Side-chain swaps in a nanobody against a bacterial anti-sigma factor antagonist

The starting design is a nanobody of 123 residues, modelled with all three of its binding loops, CDR1, CDR2 and CDR3, resting on a largely helical face of a bacterial anti-sigma factor antagonist. The structures and the changes in binding described here are all computed, not measured in a laboratory.

Target sequence: MATVNVEQTQQGVVLKIDGRFDFNLHGEFRDAYEGALRENEPAKFIIDMAGTEYMDSSALGMLLILRDRLGCNSNRQVIVNCNKDILEILQVSNFDKLFTIQ

Starting nanobody sequence: QVQLQESGGGLVQAGGSLRLSCAASERTSNVLVRGWFRQAPGREREFLAQIVWFVGLTYYAESVKDRTTISRDNAKNTVYLEMNNLNADDTGIYFCAAVLIIGRPSRSLKTYWGQGTQVTVSS

Modelled complex:
């Protein structure tokens, strides 16, 4: 089962995605970032994919919804710790043109 | 295994427009992107446009973005390419492609290609 774990830091809110980042995670993902925004309105979100084993187009959609929520063209989303398969998905879909991927 | 079929090619006058269709043989939930490429004689296959299938986000090659539109019809499982203001340099074989996320142990992407449709631009 996939999970979203939230950690508040001085650099922003870390959303740690463990397992499969697909449509089944949509409610938990939304609750995580909306909860964080309600609490402190962080400068940015760090989407930590170290434990992410799979993602699909629904996950891409969830990332775009968050991007819209934070204002397009902002550096308020950073994606980190992608494995090779996740990175390839982001690159093939040209999400590396929309997000900072480290 | 998905099969892709392009249609709409043929002879087009310079300054005219091109509208291609690409139907996929079956609907799959693991499609990441659908896109269009072309290949002129003696040149490498060139990316033109793509659409991230479920979200509708589009991306275009810089060389053609001001005159090209990719779109989709989800009900018909079909992706379209429109290109305006054609010139002789647009002559070539146009291919559609689909990239699927394969849920195998490697979780690799797999690209499927159509057979291509010839477009010839005459003066």
């Amino acid at each position: 089962m996939a999970t979203v774990n939230v950690e508040q830091t001085q650099q922003g809110v870390v959303l740690k995605i463990d397992g499969r980042f697909d449509f089944n995670l949509h409610g938990e993902f939304r609750d995580a970032y909306e909860g964080a925004l309600r609490e402190n309105e962080p400068a940015k979100f760090i989407i930590d994919m170290a434990g992410t084993e799979y993602m699909d187009s629904s996950a891409l959609g969830m990332l775009l919804i968050l991007r819209d929520r934070l204002g397009c063209n902002s550096n308020r989303q950073v994606i980190v710790n992608c494995n090779k398969d996740i990175l390839e998905i982001l690159q093939v879909s040209n999400f590396d043109k929309l997000f900072t991927i480290q | 295994q998905v099969q892709l079929q392009e249609s709409g090619g043929g002879l087009v006058q310079a300054g005219g427009s091109l509208r291609l269709s690409c139907a996929a043989s079956e609907r799959t939930s693991n499609v990441l992107v659908r896109g269009w490429f072309r290949q002129a004689p003696g040149r490498e296959r060139e990316f033109l446009a793509q659409i991230v299938w479920f979200v509708g986000l589009t991306y275009y090659a810089e060389s053609v973005k001001d005159r090209t539109t990719i779109s989709r019809d989800n009900a018909k499982n079909t992706v379209y390419l429109e290109m305006n203001n054609l010139n002789a340099d647009d002559t070539g074989i146009y291919f559609c492609a689909a990239v699927l996320i394969i849920g195998r142990p490697s979780r690799s992407l797999k690209t499927y290609w159509g057979q291509g449709t010839q477009v010839t631009v005459s003066s």

Residues are numbered sequentially along each chain, not by an antibody scheme. In CDR1, Leu32 lies against the target's Ile89 and Val92, Val33 meets target Ser93, and Val31 makes a backbone hydrogen bond to target Ser57. In CDR2, Gln50 hydrogen bonds to the backbone of target Val92, Val52 touches target Ser93, and Phe54 rests on target Ser57. Val55 and Leu57 cover target Leu64, Leu57 also reaches target Phe95, and Tyr59 lies along the target's Asn94 and Lys97. In CDR3, Val99 meets target Val92, Ile101 spans the target's Tyr54, Asp56 and Ile89, and Leu109 sits on the target's Glu88, Ile89 and Val92. Each candidate carries one or more swaps in the nanobody and is compared with the running best from which it is made.

What happens when Leu32 to Met in CDR1 comes with Ile101 to Val and Ser106 to Leu in CDR3? Predicted affinity falls steeply, and the candidate has no reliable placement on the target. Leu32 and Ile101 share the target's Ile89, while Ser106 only grazes target Asp85. A more flexible methionine and a shorter valine may loosen the hydrophobic packing, though the three effects cannot be separated.

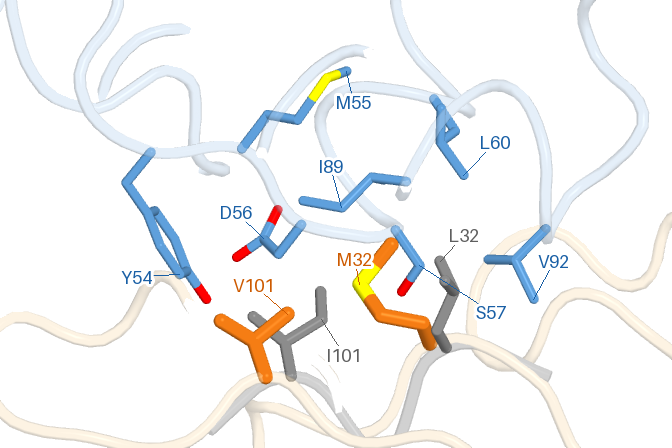
Leu32 to Met and Ile101 to Val near the target's Tyr54, Asp56, Ile89 and Val92, with old side chains in gray, new ones in orange and target residues in blue. Only one of the repeated predictions is pictured each time, with dashes for its possible hydrogen bonds; the text follows the consensus of the predictions, so the two can differ.

How does Ser108 to Pro, alone in CDR3, fare? Predicted affinity rises, and this candidate becomes the running best. The serine has no lasting contact, whereas the proline rests against target Asp85, and the binder's Leu32 now also reaches target Ser93. Proline's ring restricts the backbone and offers a small nonpolar surface, so it plausibly steadies the loop in a shape that suits the helix.

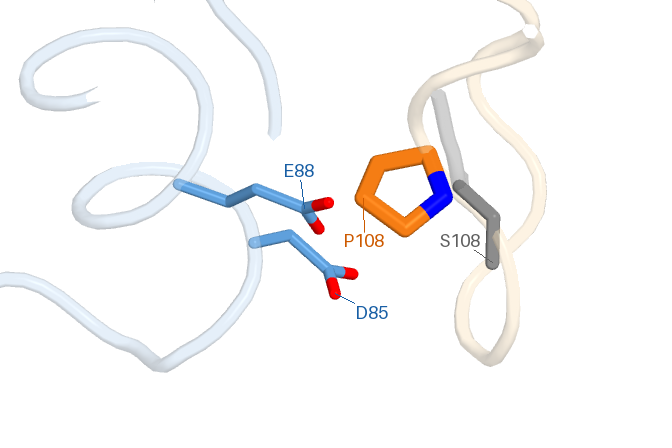
Ser108 to Pro beside the target's Asp85 and Glu88.

With Pro108 in place, what follows from Leu32 to Val in CDR1 plus Leu57 to Gly and Tyr59 to Ser in CDR2? The result is a far poorer predicted binder, with no dependable bound arrangement. All three side chains shrink. That probably strips cover from the target's Ile89, Val92 and Ser93 under Leu32, its Leu64 and Phe95 under Leu57, and its Asn94 under Tyr59.

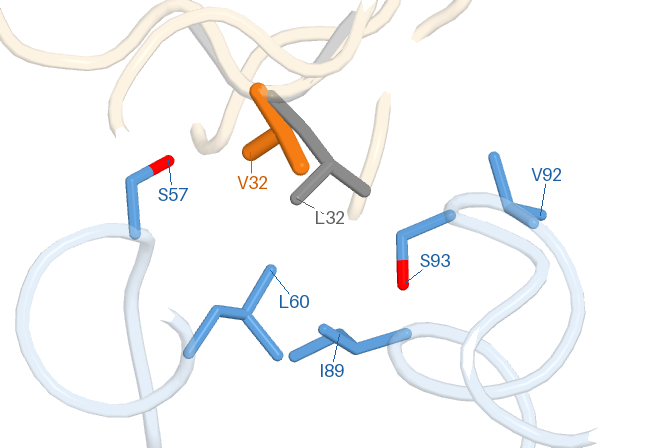
Leu32 to Val, overlaid on the earlier design's pose, near the target's Ile89, Val92 and Ser93.

What about Leu32 to Tyr, Val52 to Leu and Pro108 to Val, one swap in each loop? Predicted affinity drops sharply, leaving the nanobody's position uncertain. Leu32 and Val52 both touch target Ser93, so enlarging them together may crowd one spot. The candidate also gives up the proline that meets target Asp85, which could add to the loss.

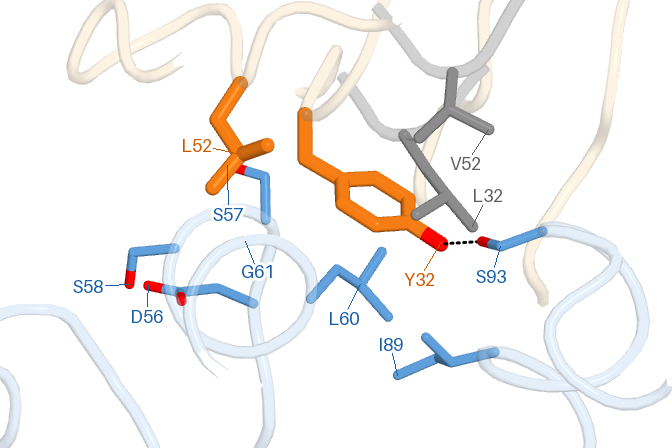
Leu32 to Tyr and Val52 to Leu among the target's Ser57, Leu60, Ile89 and Ser93.

Does Val33 to Pro in CDR1 help or hurt? It lowers predicted affinity greatly, and no convincing complex emerges. In the running best, Val33 only brushes the target's Val92 and Ser93, so direct contacts hardly explain the fall. Proline lacks a backbone amide hydrogen and may distort the chain next to the binder's Leu32.

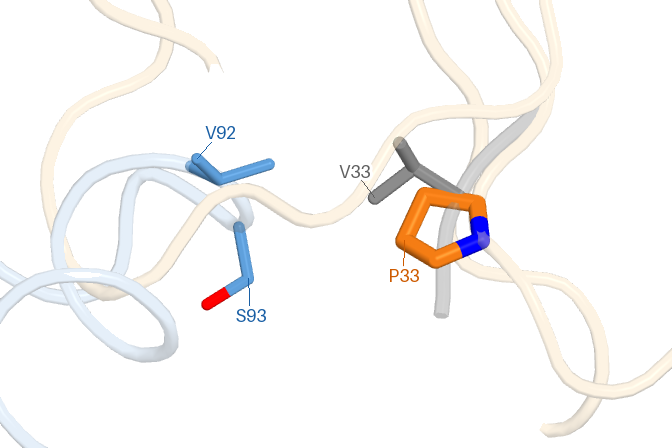
Val33 to Pro, superimposed on the earlier design's pose, by the target's Val92 and Ser93.

What does Leu109 to Phe in CDR3 do? This single swap makes a much poorer predicted binder that cannot be placed with confidence. The leucine fits against Glu88, Ile89 and Val92 on the target's helix. Phenylalanine is also hydrophobic, but larger and flat, which suggests that shape matters here as well as nonpolar character.

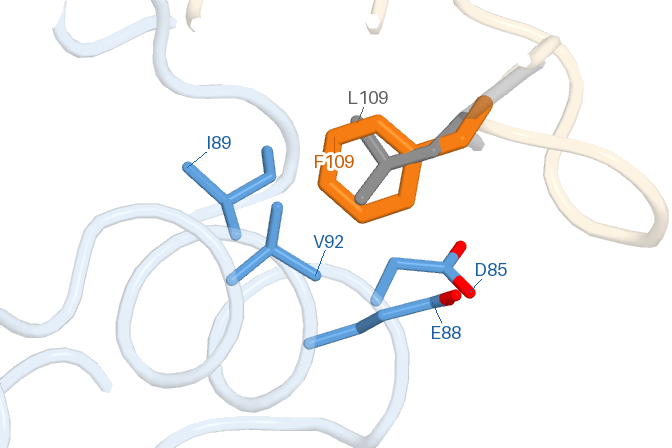
Leu109 to Phe, laid over the earlier design's pose, with the target's Glu88, Ile89 and Val92.

How do Leu32 to Ile, Val55 to Asp and Ile101 to Ser work together across the three loops? Predicted affinity falls a long way, and the binding mode is unresolved. Val55 normally lies on target Leu64, where an aspartate would bring charge against a nonpolar side chain. Serine removes most of Ile101's packing surface, and isoleucine shifts the branch point at position 32, both beside target Ile89. Any of these could contribute.

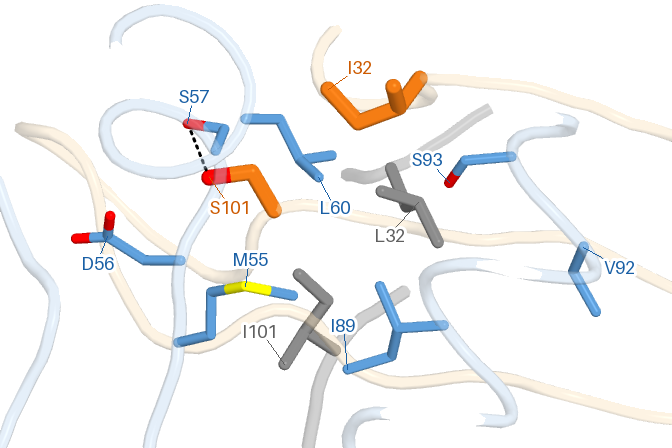
Leu32 to Ile and Ile101 to Ser near the target's Asp56, Ile89 and Val92.

What is the effect of Leu32 to Glu in CDR1 with Gly103 to Leu and Pro105 to Asn in CDR3? The candidate is a far poorer predicted binder, without a trustworthy pose. Glutamate is probably a poor match for the target's hydrophobic Ile89 and Val92. Gly103 and Pro105 only skim the target's Tyr54 and Asp85, respectively, but replacing a glycine and a proline could also reshape the loop.

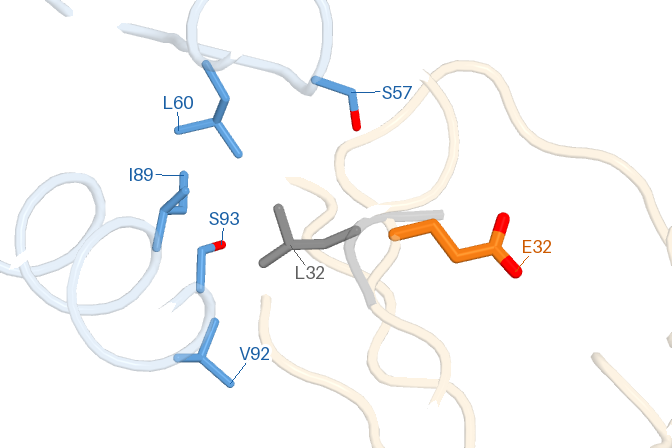
Leu32 to Glu with the target's Leu60, Ile89, Val92 and Ser93.

Where does Tyr59 to Phe in CDR2 lead? It gives a better predicted binder, which becomes the running best and retains Pro108. By this stage the tyrosine lies against target Asn94 alone, while the phenylalanine reaches both Asn94 and Lys97 of the target. Losing the hydroxyl may let the ring settle more closely, with no polar group to pull away from water.

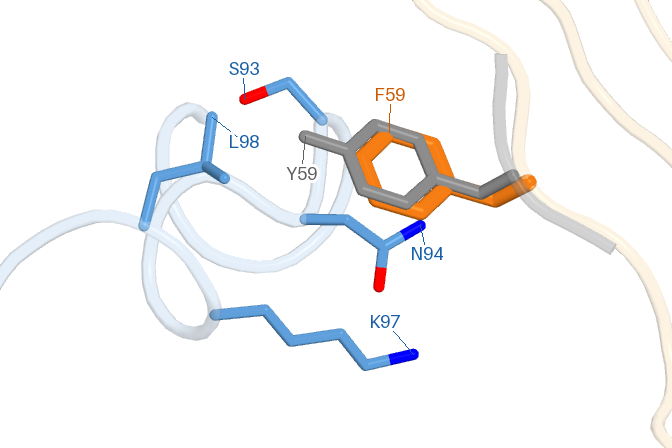
Tyr59 to Phe beside the target's Asn94, Lys97 and Leu98.

What comes of adding Gln50 to Glu and Phe54 to Leu in CDR2 and Arg107 to Lys in CDR3? Predicted affinity rises, and all three swaps are carried forward. Gln50's hydrogen bond to the backbone of target Val92 gives way to one from Glu50 to target Asn94, whose amide is a natural donor for a carboxylate. Leu54 keeps the contact with target Ser57, and Lys107, like the arginine, only grazes target Asp85. The new hydrogen bond is the most visible change, but no candidate isolates its contribution.

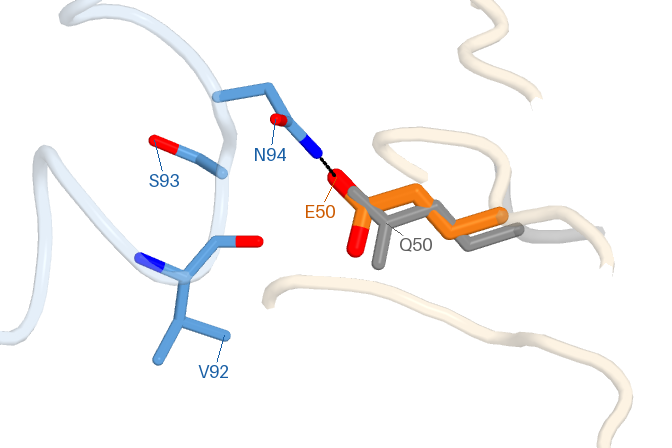
Gln50 to Glu with the target's Val92, Ser93 and Asn94.

How does this running best respond to Ser106 to His in CDR3? Predicted affinity is about unchanged, so the serine stays. Ser106 now makes a backbone hydrogen bond to target Asp85, and histidine makes the same one. A bond through the main chain can plausibly survive a change of side chain.

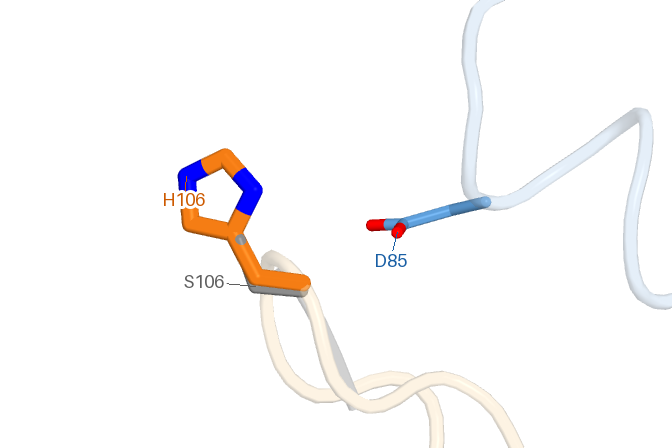
Ser106 to His next to the target's Asp85.

What happens with Phe59 to His in CDR2? A large fall in predicted affinity follows, and the nanobody has no settled position. In the running best, Phe59 now lies against the target's Asn94 and Leu98. Histidine keeps a ring, but a smaller and more polar one, which probably suits the leucine's surface less well.

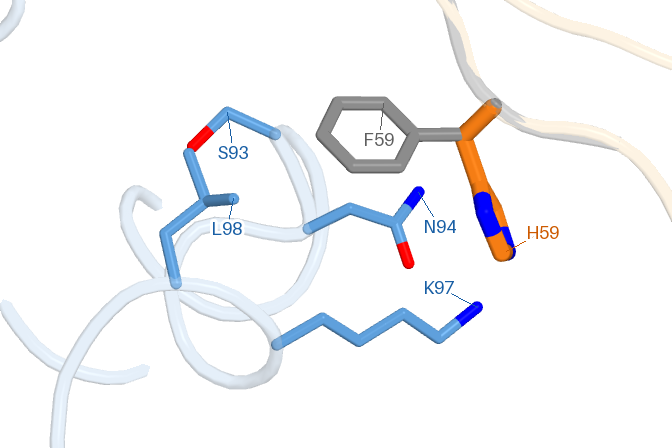
Phe59 to His, overlaid on the earlier design's pose, near the target's Asn94, Lys97 and Leu98.

What does Ser106 to Arg in CDR3 bring? Predicted affinity stays roughly level, and the swap is not kept. The backbone hydrogen bond to target Asp85 persists. Although arginine could in principle pair with that aspartate, no salt bridge appears, so a nearby opposite charge does not guarantee a gain.

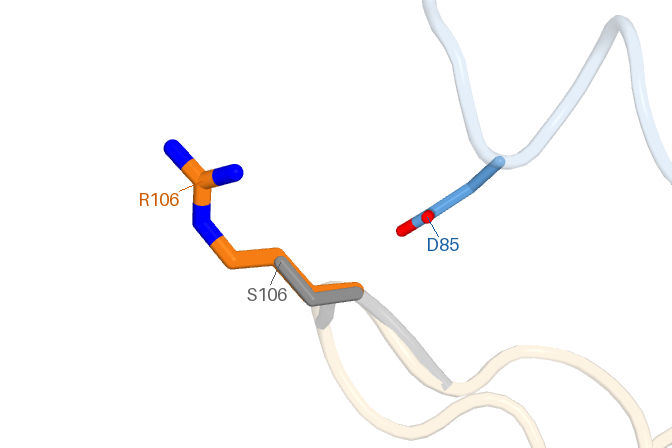
Ser106 to Arg next to the target's Asp85.

How does a candidate with Val55 to Ile and Phe59 to Leu in CDR2 and Arg104 to His in CDR3 compare? It is a much poorer predicted binder, and its new contacts cannot be read reliably. Isoleucine adds bulk where Val55 meets target Leu64, and leucine removes the flat ring from the target's Asn94 and Leu98. Arg104 has only a glancing contact with target Asp85, which makes the CDR2 swaps likelier causes without settling the matter.

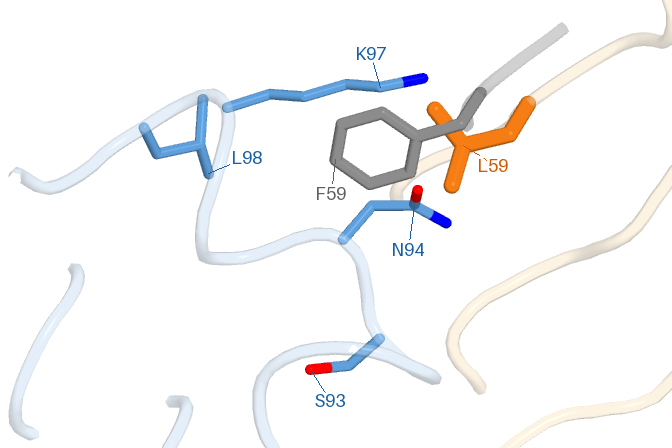
Phe59 to Leu by the target's Asn94, Lys97 and Leu98.

What results from Phe59 to Tyr in CDR2 together with Gly103 to Arg and Pro105 to Gly in CDR3? Predicted affinity falls heavily. Arg103 gains a contact with target Tyr54, but Tyr59 holds target Asn94 without Leu98, and Gly105 loses the light touch on target Asp85. Elsewhere, Val33 leaves target Ser93, Ser106 loses its hydrogen bond to target Asp85, and Pro108 loses the contact it has acquired with target Ile89. The pattern suggests a rearranged CDR3 on top of a poorer fit at position 59.

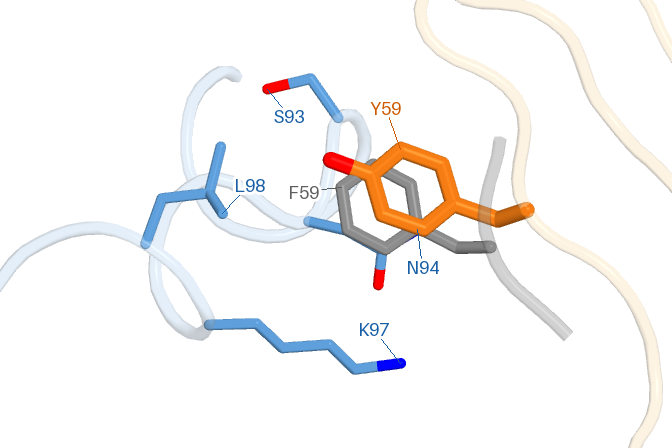
Phe59 to Tyr with the target's Ser93, Asn94, Lys97 and Leu98.

What about Val31 to Ile in CDR1? The candidate is about as good a predicted binder as the running best, which keeps its valine. Both residues make the backbone hydrogen bond to target Ser57, and the extra carbon finds no new partner.

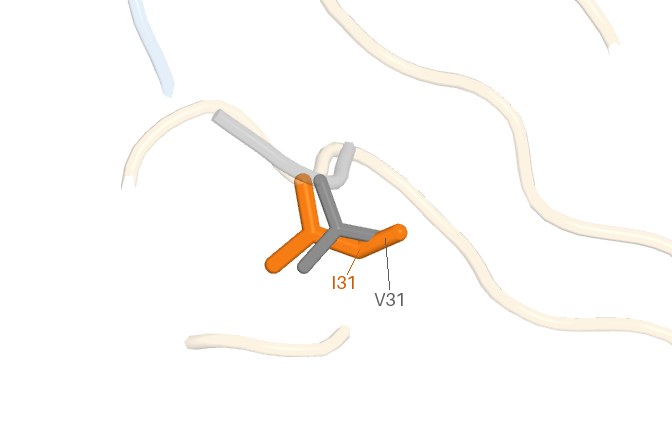
Val31 to Ile, with no target residue near enough to be drawn.

How does Phe59 to Met in CDR2 turn out? Predicted affinity is far lower. Methionine keeps target Asn94 but misses target Leu98. Although the binder's Ile101 regains a contact with target Ile89, Leu32 leaves target Ser93, Ser106 loses its bond to target Asp85, and Pro108 leaves target Ile89. A flexible chain seems unable to stand in for the rigid ring, with effects that spread across the interface.

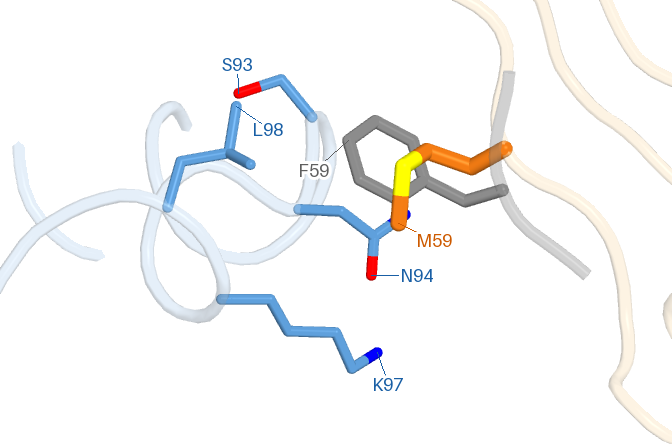
Phe59 to Met near the target's Asn94, Lys97 and Leu98.

What happens when Val31 to Ile, Phe59 to Tyr and Pro105 to Gly are combined across the three loops? They make a far poorer predicted binder. Ile31 keeps its bond to target Ser57, Tyr59 trades the target's Leu98 for Lys97 while holding Asn94, and Gly105 has no stable contact. Ile101 picks up target Ile89, but Val99, Ser106 and Pro108 lose the target's Val92, Asp85 and Ile89, respectively. Since Val31 to Ile is neutral alone, suspicion falls on the other two swaps, which also occur together in an earlier candidate with a large predicted loss.

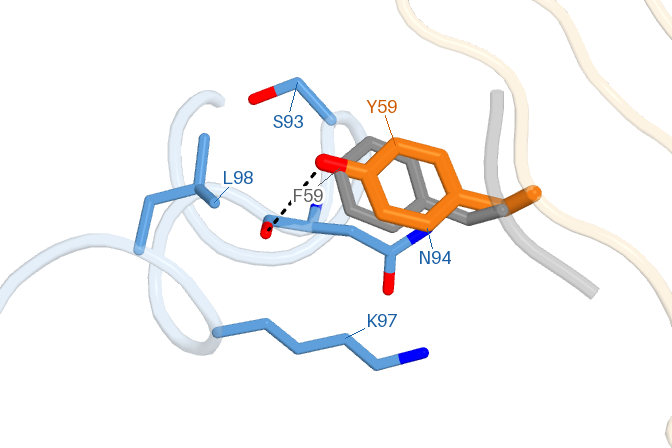
Phe59 to Tyr beside the target's Asn94, Lys97 and Leu98.

What do Leu32 to His in CDR1, Phe59 to Tyr in CDR2 and Ser106 to Glu in CDR3 do together? Predicted affinity drops steeply, and no credible placement remains. Histidine brings polarity to where Leu32 covers the target's Ile89 and Val92, tyrosine restores the hydroxyl near target Leu98, and glutamate puts a negative charge near target Asp85. Each is a plausible cost, but their shares are unknown.

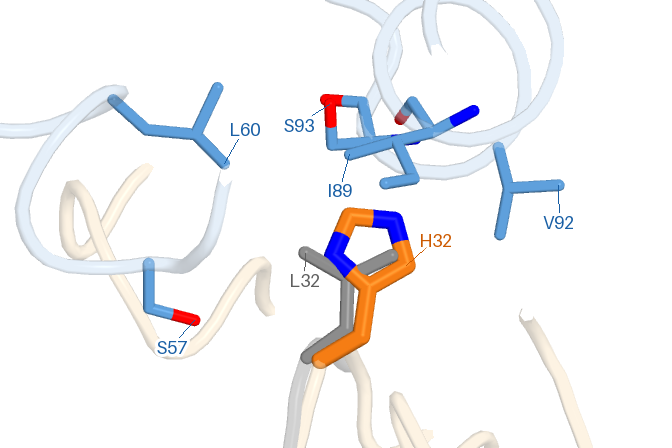
Leu32 to His, superimposed on the earlier design's pose, among the target's Ile89, Val92 and Ser93.

The overall best design carries Gln50 to Glu, Phe54 to Leu, Tyr59 to Phe, Arg107 to Lys and Ser108 to Pro. It is a far better predicted binder than the starting design, and its interface is modelled with confidence.

Final nanobody sequence: QVQLQESGGGLVQAGGSLRLSCAASERTSNVLVRGWFRQAPGREREFLAEIVWLVGLTFYAESVKDRTTISRDNAKNTVYLEMNNLNADDTGIYFCAAVLIIGRPSKPLKTYWGQGTQVTVSS

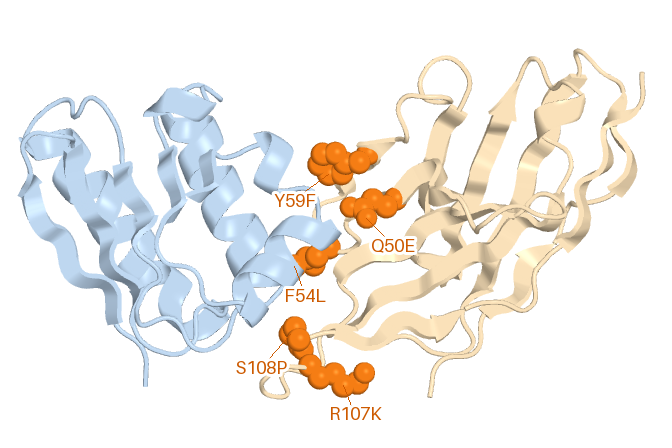
The whole final complex, with the target in pale blue, the binder in pale orange and the side chains that differ from the start as orange spheres.

Against this target, the predictions favor close-fitting aliphatic side chains over two hydrophobic patches. The binder's Leu32, Val99 and Leu109 cover the patch formed by the target's Ile89 and Val92, while Val55 and Leu57 cover that formed by its Leu64 and Phe95. Around them, the binder's Val33 and Val52 meet target Ser93, and Ile101 meets the target's Tyr54 and Asp56. Single swaps give the clearest support for phenylalanine at binder position 59, against the target's Asn94 and Leu98, and proline at 108, against its Asp85, Glu88 and Ile89. Glu50, hydrogen bonded to target Asn94, is favored as part of a set with the binder's Leu54 and Lys107. Binder positions 31 and 106 make backbone hydrogen bonds and tolerate the single swaps tried there.

The predictions disfavor proline at binder position 33, phenylalanine at 109, and histidine or methionine at 59. On the less direct evidence of combined swaps, they also favor keeping the binder's Leu32 and Pro105, and avoiding charged, polar or much smaller side chains over the hydrophobic patches.